The starting design was a helical minibinder of 63 residues, modelled against a bacterial rhodanese domain-containing protein with its long third helix supplying much of the interface. Every structure and outcome described here was computed, and none comes from a binding measurement.

Target sequence: MQHNPRFLALVDGIRSRITETDVHQIKRWQDEGRTFHLIDVREESEWAKGHLPGAQYLGRGVIERDIETLFPDPETTLYLYCGGGFRSVLAADNLQQMGYRNVISVDGGFRGWLEAGYPVES

Starting design: QEPPEDIDVASLSDEEFLAQKARVREYGRAHPGSWLSPRYAEQAEAVMQEFLARQRRARRRQQ

This is the structural model for those sequences.
């Protein structure tokens, strides 16, 4: 998917302060039996059409408002994914500003997961 | 394109570390099959964990 240049500039301008992993690493950890908090920050309509196994939904439109209800401990490790690893960078930056210390954005996102042929939940 | 050098990332300066982080990321994006290799996957995880550690140290210094 090709992104618009002003959006790319916004995301790339903050990427140096954002911790990242990749959808392939998520798949590897799941195959190893690791458990972790995997959060889908897309729109609910995207979630309904399919999402990564073991994910929970918390959309970007409400994550800053609602994250403390779900994860009150700011030391909790949170993996955020979106469609391609761009929106999740922005969400991760906001959570870091709120004091969450272990927020990781998952590069490749749902689109990268599908391209790799990995299984999907719906 | 050549695989990233397998370096002890904790020993790097901040500048050297960010350069290595970028190389590892770019290699994995260009070569999705590399994720099947335990060596690459462990290298990528080590980079991620070291970045988190550096971020935590930086925040403690500012407090």
């Amino acid at each position: 998917m090709q992104h618009n240049p002003r959006f790319l500039a916004l995301v790339d301008g903050i990427r140096s302060r954002i911790t990242e992993t990749d959808v392939h690493q998520i798949k590897r950890w799941q195959d190893e039996g690791r458990t972790f908090h995997l959060i889908d920050v897309r729109e609910e309509s995207e979630w309904a059409k399919g999402h990564l196994p073991g994910a929970q939904y918390l959309g970007r439109g409400v994550i800053e408002r609602d994250i403390e209800t779900l994860f009150p401990d700011p030391e909790t490790t949170l993996y955020l994914y979106c469609g391609g690893g761009f929106r999740s960078v922005l969400a991760a930056d906001n959570l870091q500003q709120m004091g969450y210390r272990n927020v990781i954005s998952v590069d490749g996102g749902f689109r990268g997961w599908l391209e790799a042929g990995y299984p999907v939940e719906s | 394109q050549e695989p990233p050098e397998d370096i002890d990332v904790a020993s790097l300066s901040d500048e050297e570390f960010l350069a290595q982080k970028a190389r590892v990321r770019e290699y994995g994006r260009a070569h999705p099959g590399s994720w099947l290799s335990p060596r690459y996957a462990e290298q990528a995880e080590a980079v991620m964990q070291e970045f988190l550690a550096r971020q935590r140290r930086a925040r403690r210094r500012q407090q």

In the binder's first helix, Arg25 formed salt bridges with target Glu20 and Asp107 while lying against the like-charged Arg15, and binder Arg29 also paired with Asp107. Trp35, in the second helix, rested on target Asp22, His24 and Gln25. Along the third helix, Ala41 met target Gln25 and Arg28, and Glu45 engaged target Trp29 and Arg34. Binder Met48, Phe51 and Leu52 then covered a surface made of target Arg17, Ile18, Thr19, Trp29 and Ile104, with binder Gln55 and Arg56 adding polar contacts beyond them. Each new design was made from, and compared with, the best one so far, called the parent sequence.

The first design combined Trp35Leu, Ala44Leu and Met48Tyr, a set predicted to be severely damaging. In the parent sequence, Trp35 had covered the patch around target His24, Ala44 had grazed target Gln25, and Met48 had lain against target Trp29 and Ile104. The variant could not be placed reliably. Losing a broad ring at one site while adding bulk at the others may have spoiled the fit, but no single substitution could be blamed.

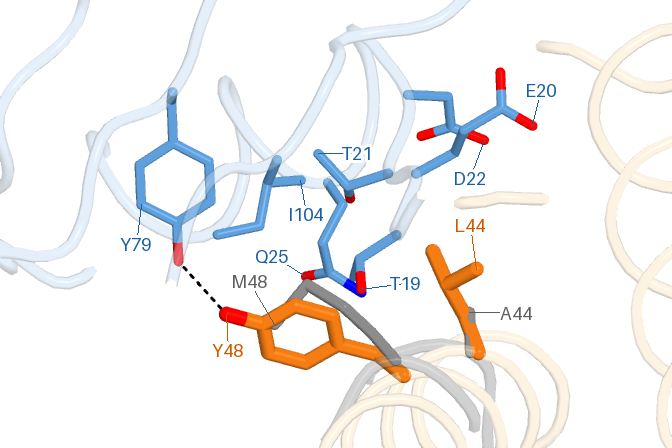
Met48Tyr and Ala44Leu near target Thr19, Gln25, Tyr79 and Ile104, with old side chains in gray, new ones in orange and target residues in blue. Each close-up shows one of several predicted models, with close polar atoms joined by dashes; a bond that most other predictions lack is treated as absent in the text.

Met48His with Gln55Asn was also predicted to be highly damaging, and no dependable binding geometry emerged. Histidine put a polar ring where methionine had met the hydrophobic target residues Trp29 and Ile104. Asparagine, shorter than glutamine, may have been unable to keep the hydrogen bond to the backbone of target Arg17. Either could have been responsible.

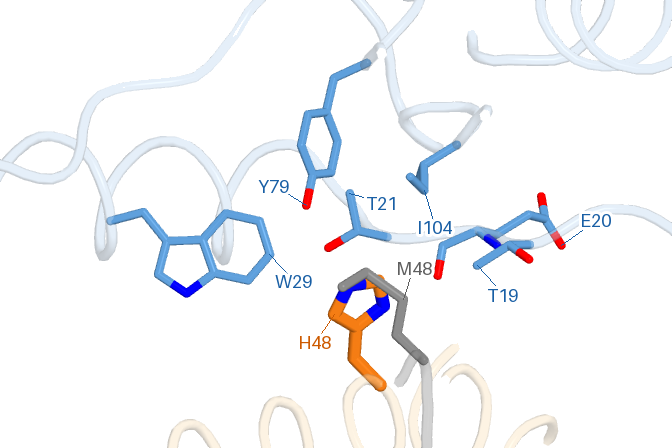
Met48His among target Thr19, Trp29, Tyr79 and Ile104.

Phe51Met, in the third helix, was predicted to be advantageous. Methionine lay against target Arg17, Ile18 and Thr19, just as phenylalanine had. In the first helix, however, Leu18 now touched target Ser16, and Lys21 gained hydrogen bonds to the backbone of target Arg15 and Ile18. A slimmer, more flexible side chain may have let the neighbouring helix settle closer. Met51 was carried forward.

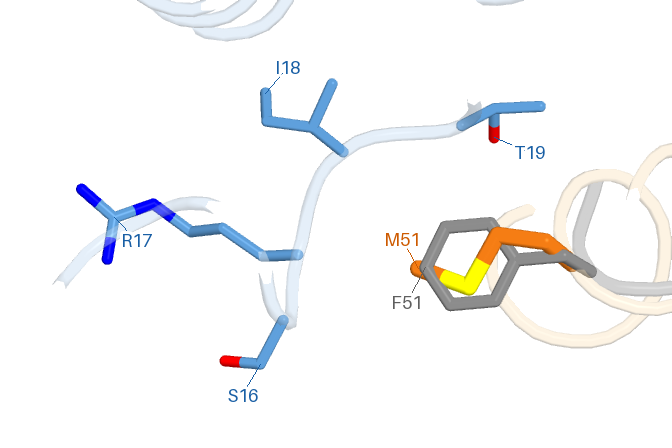
Phe51Met beside target Ser16, Arg17, Ile18 and Thr19.

In the next design, Lys21Leu was predicted to be very damaging. Besides its hydrogen bonds to the target backbone, the lysine had formed a salt bridge with target Glu20. A leucine side chain has neither a charge nor a hydrogen-bond donor, which probably explains why the modelled complex became uncertain.

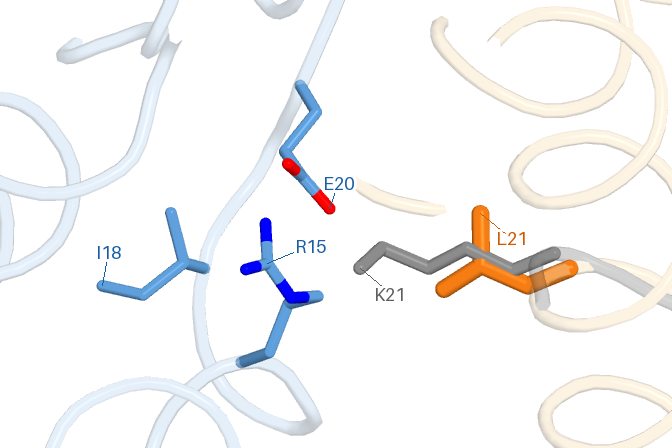
Lys21Leu, laid onto the pose of the parent sequence, near target Arg15, Ile18 and Glu20.

The prediction for Met51Val was severely damaging, with no trustworthy placement of the binder. Valine is hydrophobic, but it is short and may not have reached across target Arg17, Ile18 and Thr19 as both methionine and phenylalanine had. Branching next to the backbone also makes it less suited to a helix.

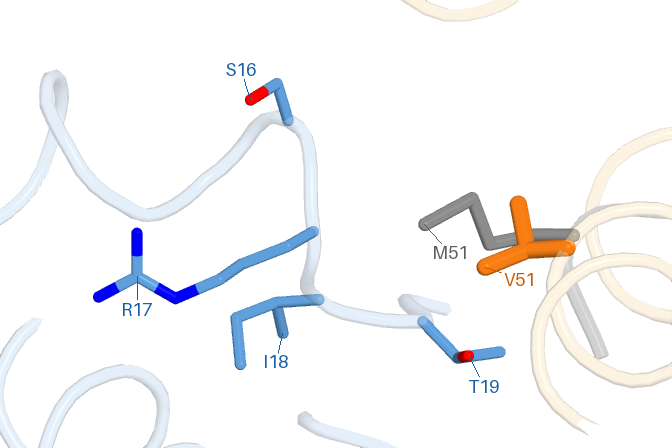
Met51Val with target residues Ser16 through Thr19.

Arg56Ala was predicted to be tolerated, with essentially no change. In this parent sequence the third-helix arginine only brushed target Asn102, so there was apparently little to lose. Alanine made no lasting contact, while binder Arg29 gained a contact with target Phe86 and binder Tyr40 a hydrogen bond to target Asp22. These brought no net benefit, and Arg56 stayed.

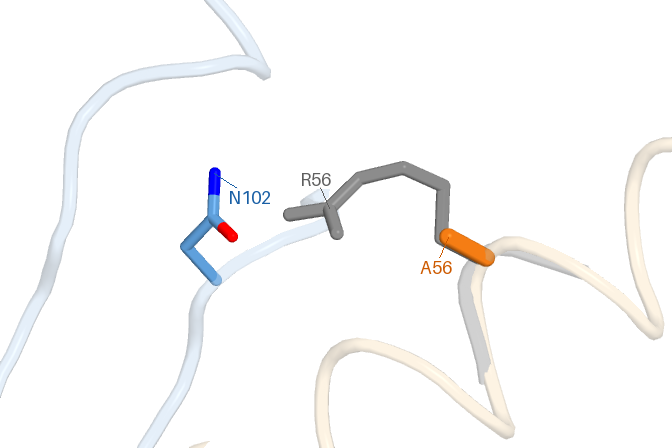
Arg56Ala next to target Asn102.

Lys21Arg, Leu36Asn and Gln55Leu came together and were predicted to be advantageous. Arg21 kept the lysine's bonds to target Arg15, Ile18 and Glu20. Asn36 lightly touched target Arg28, whereas Leu36 had had no regular partner. At position 55, hydrogen bonds to target Thr19, Gln96 and the Arg17 backbone gave way to packing against Arg17 and Ile18, whose carbon chains can suit a leucine. Elsewhere, the backbone of binder Trp35 gained a hydrogen bond to target Arg28, and binder Arg56 came against target Arg101 despite their like charges. The benefit could not be assigned to one substitution, and all three entered the parent sequence.

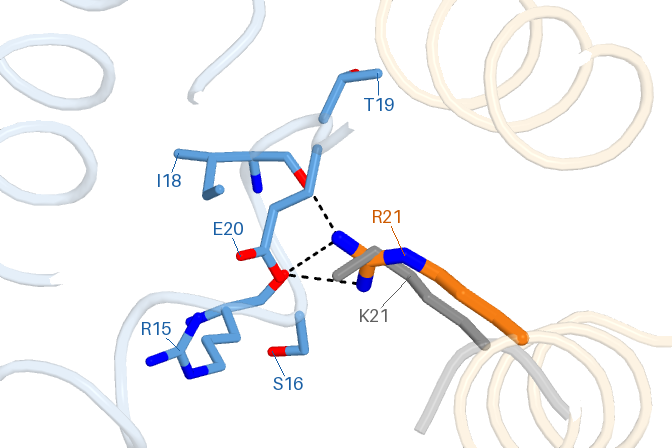
Lys21Arg alongside target Arg15, Ile18 and Glu20.

Pairing Leu52Tyr with Leu55Gln was predicted to be strongly damaging and left the binder's position unresolved. Leu52 had nestled against target Thr19, Asn102 and Ile104, and Leu55 against target Arg17 and Ile18. Because earlier designs had accommodated Gln55, crowding by the larger tyrosine seemed the likelier cause, although it was not tested alone.

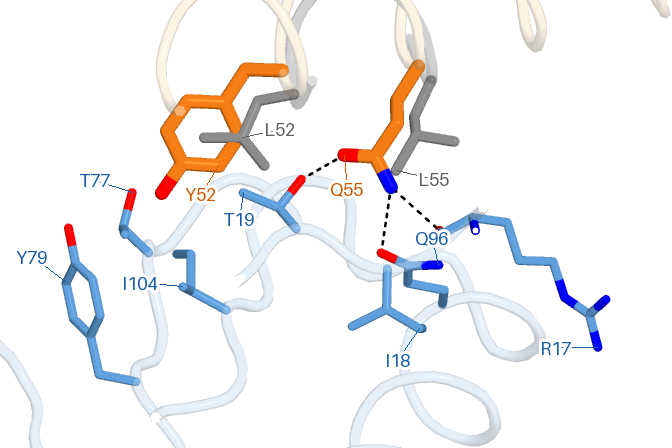
Leu52Tyr and Leu55Gln near target Arg17, Ile18, Thr19, Tyr79 and Ile104.

Glu5Pro, in the loop near the binder's amino terminus, was predicted to be tolerated. Neither residue held a contact with the target, so restricting the backbone here apparently mattered little to the interface. The parent sequence was retained.

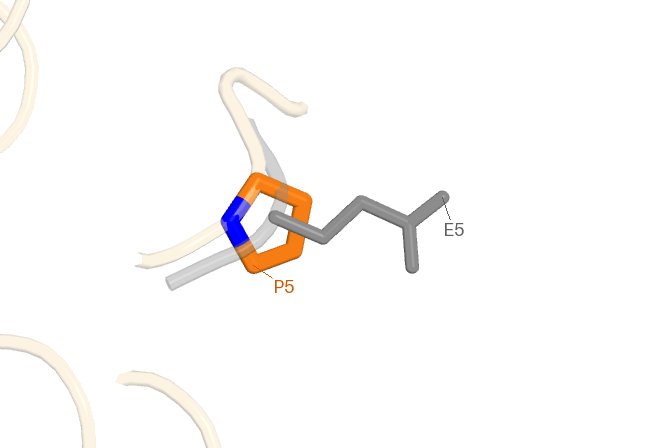
Glu5Pro, with no target residue near enough to be drawn.

Glu45Gln was predicted to be highly damaging. The third-helix glutamate had lain against target Trp29, hydrogen-bonded to it and formed a salt bridge with target Arg34. Glutamine preserved only the packing. Since the two side chains are almost the same size, the result suggested that the charged carboxylate was what this site needed.

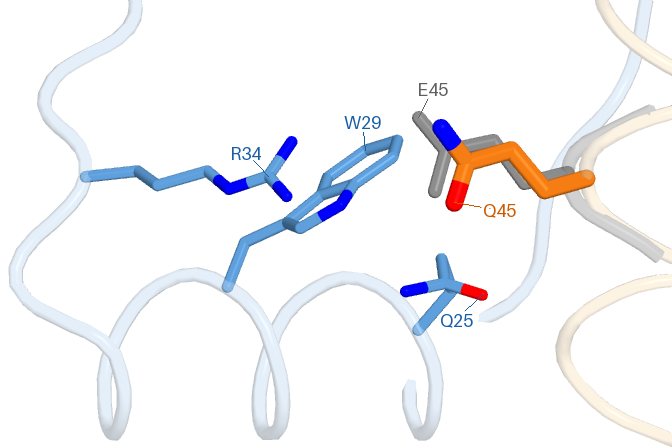
Glu45Gln facing target Gln25, Trp29 and Arg34.

A severely damaging effect was predicted for Arg21Ala. Alanine gave up the salt bridge to target Glu20 and the hydrogen bonds to the Arg15 and Ile18 backbone. The losses also spread: binder Arg25 lost its salt bridge to target Asp107, and binder Trp35 and Glu45 their hydrogen bonds to target Arg28 and Trp29, respectively. Binder Arg29 moved near the like-charged target Arg15. Position 21 therefore seemed to help align the whole interface.

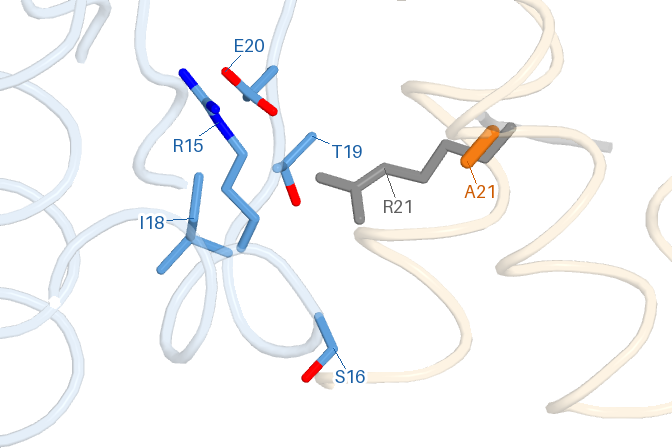
Arg21Ala beside target Arg15, Ile18 and Glu20.

Asp6Glu was predicted to be tolerated, leaving the design level with the parent sequence. This loop position kept its negative charge and had no persistent target partner in either form. Binder Arg59 picked up a contact with target Gln96 without evident benefit, and the substitution was not kept.

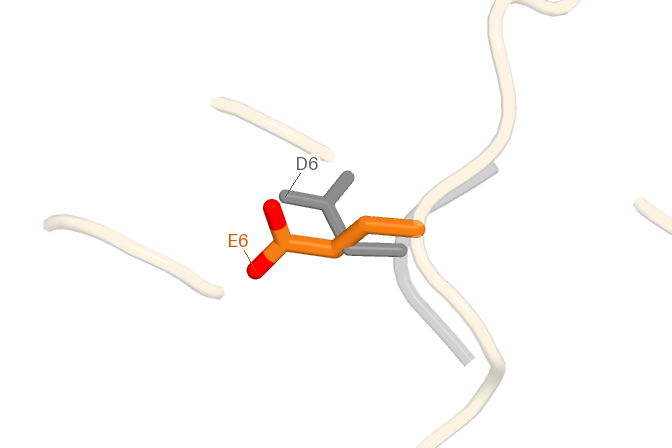
Asp6Glu, with no target residue within drawing range.

Gln43Met, too, was predicted to be tolerated with no real change, and was not carried forward. Although it sat in the third helix, neither glutamine nor methionine consistently reached the target. The added hydrophobic surface presumably had nothing there to cover.

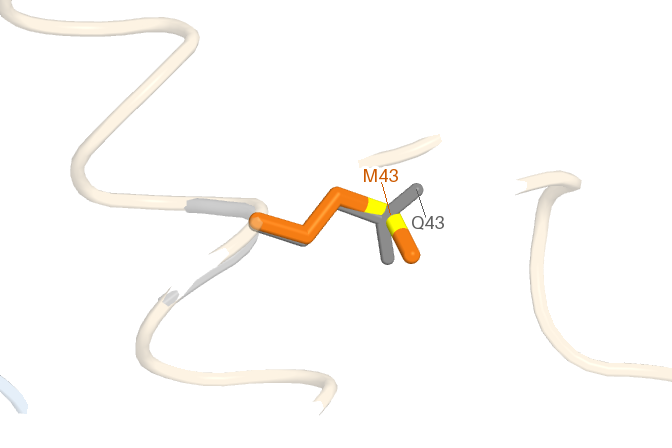
Gln43Met, with no target residue close enough to appear.

For Arg21Glu, the predicted effect was very damaging, and no credible complex was obtained. Glutamate could not donate the arginine's hydrogen bonds to the backbone of target Arg15 and Ile18. In the old arrangement it would also have faced target Glu20, probably turning attraction into repulsion.

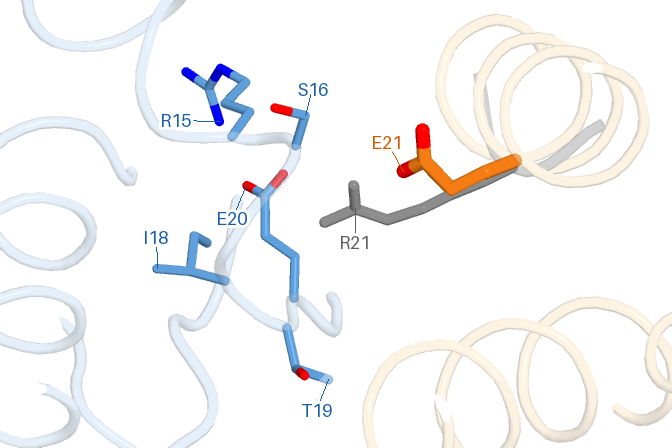
Arg21Glu, superimposed on the pose of the parent sequence, with target Arg15, Ile18 and Glu20.

Together, Leu18Ser and Tyr40Phe were predicted to be advantageous. Leu18, in the first helix, had only skimmed target Ser16, and serine made no sustained contact. In the third helix, neither Tyr40 nor Phe40 steadily engaged the target. The contacts did not explain the gain or show which substitution produced it. Both joined the parent sequence.

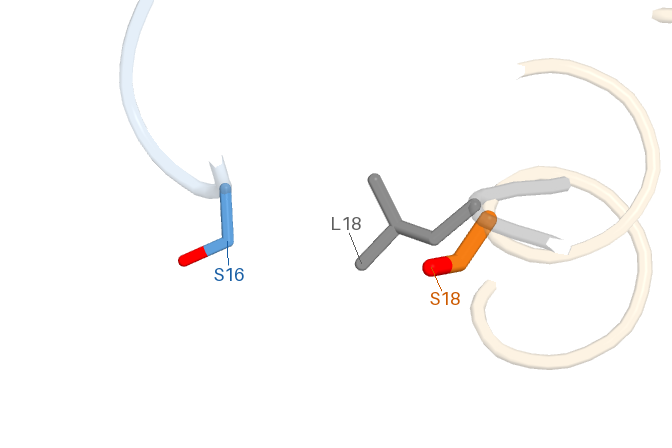
Leu18Ser near target Ser16.

The combination of Met48Trp, Leu55Asp and Arg56Lys was predicted to be severely damaging, with no well-defined binding mode. Tryptophan may have been too bulky for the place methionine occupied against target Thr19, Trp29 and Ile104. Aspartate put a charge where leucine had covered target Arg17 and Ile18. Lysine might not have reproduced the salt bridge to target Glu75 and hydrogen bond to target Asn102 that Arg56 made in this parent sequence. These effects could not be separated.

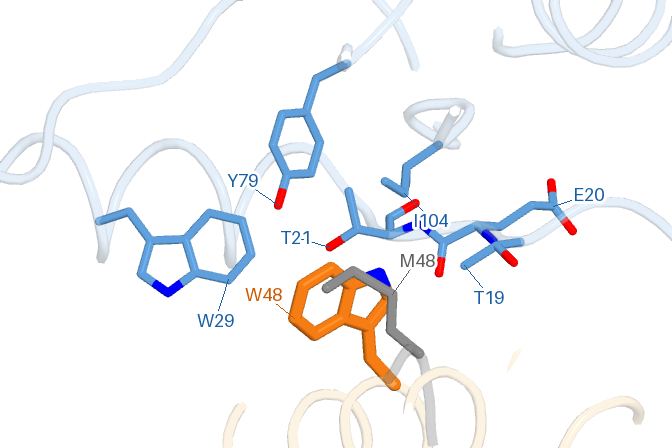
Met48Trp among target Thr19, Trp29, Tyr79 and Ile104.

Glu45Trp was predicted to be strongly damaging, and the binder could not be positioned with any certainty. The substitution removed the carboxylate that had bonded to target Trp29 and Arg34, a loss it shared with Glu45Gln. The large ring may have added crowding as well.

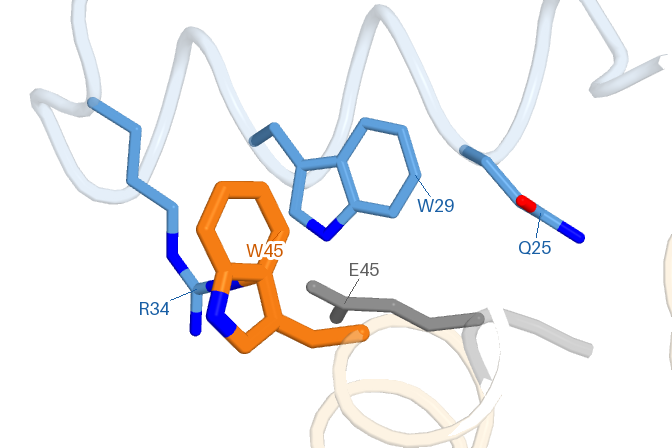
Glu45Trp opposite target Gln25, Trp29 and Arg34.

Arg21Met, Pro38Gln and Ala41Ser were jointly predicted to be highly damaging, yielding no reliable arrangement. Methionine offered length but lacked the charge and donors that arginine had presented to target Arg15, Ile18 and Glu20. Binder Pro38 and Ala41 had both leaned on target Arg28, and the Ala41 backbone had hydrogen-bonded to target Gln25. Earlier results made the loss of Arg21 a plausible cause, though the other substitutions may have contributed.

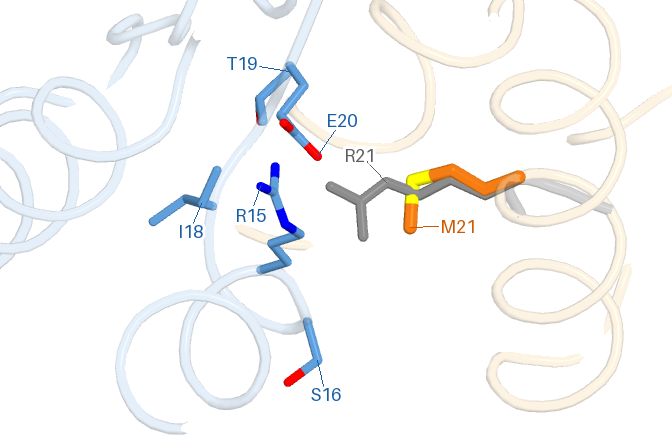
Arg21Met, overlaid on the pose of the parent sequence, near target Arg15, Ile18 and Glu20.

The best design overall carried Leu18Ser, Lys21Arg, Leu36Asn, Tyr40Phe, Phe51Met and Gln55Leu. Relative to the starting design, this set was predicted to be strongly advantageous, and the interface was modelled with confidence.

Final design: QEPPEDIDVASLSDEEFSAQRARVREYGRAHPGSWNSPRFAEQAEAVMQEMLARLRRARRRQQ

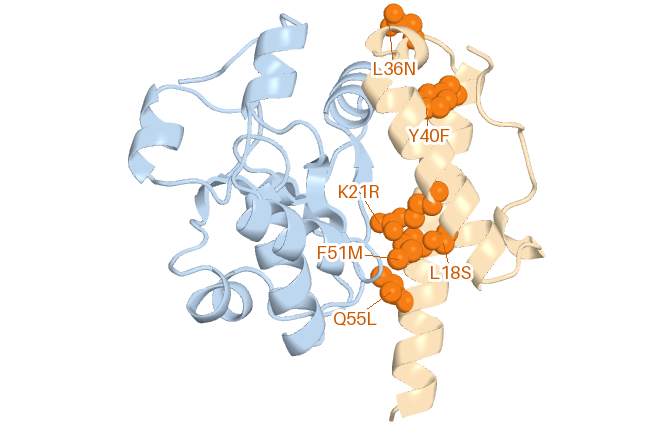
The whole final complex, with the target in pale blue, the binder in pale orange and side chains that differ from the start as orange spheres.

Against this target, the predictions favored a hydrophobic strip supported by well-placed charges. Binder position 21 called for a long, positive hydrogen-bond donor, arginine or lysine, to meet target Glu20 and the backbone of Arg15 and Ile18. Position 45 called for glutamate facing target Trp29 and Arg34. Leucine, alanine or glutamate at 21, and glutamine or tryptophan at 45, emerged as choices to avoid.

Along the strip, the predictions favored flexible or moderately sized nonpolar side chains: binder Met48 against target Thr19, Trp29 and Ile104, Met51 against target Arg17 through Thr19, Leu52 against target Thr19, Asn102 and Ile104, and Leu55 against target Arg17 and Ile18. At 51, methionine was preferred to phenylalanine and greatly preferred to valine. Designs with rings at 48 or 52, or with asparagine or aspartate at 55, fared poorly, but that evidence, like the support for Leu55, came only from combined substitutions.

The favored design also kept binder Arg25 and Arg29 paired with target Asp107, binder Trp35, Pro38 and Ala41 along the target helix bearing Gln25 and Arg28, and binder Arg56 beside target Glu75. Of these, only Arg56 was replaced alone, and it was dispensable in a parent sequence where it made little contact. Substitutions away from the interface at binder positions 5, 6 and 43 were tolerated but offered no predicted gain.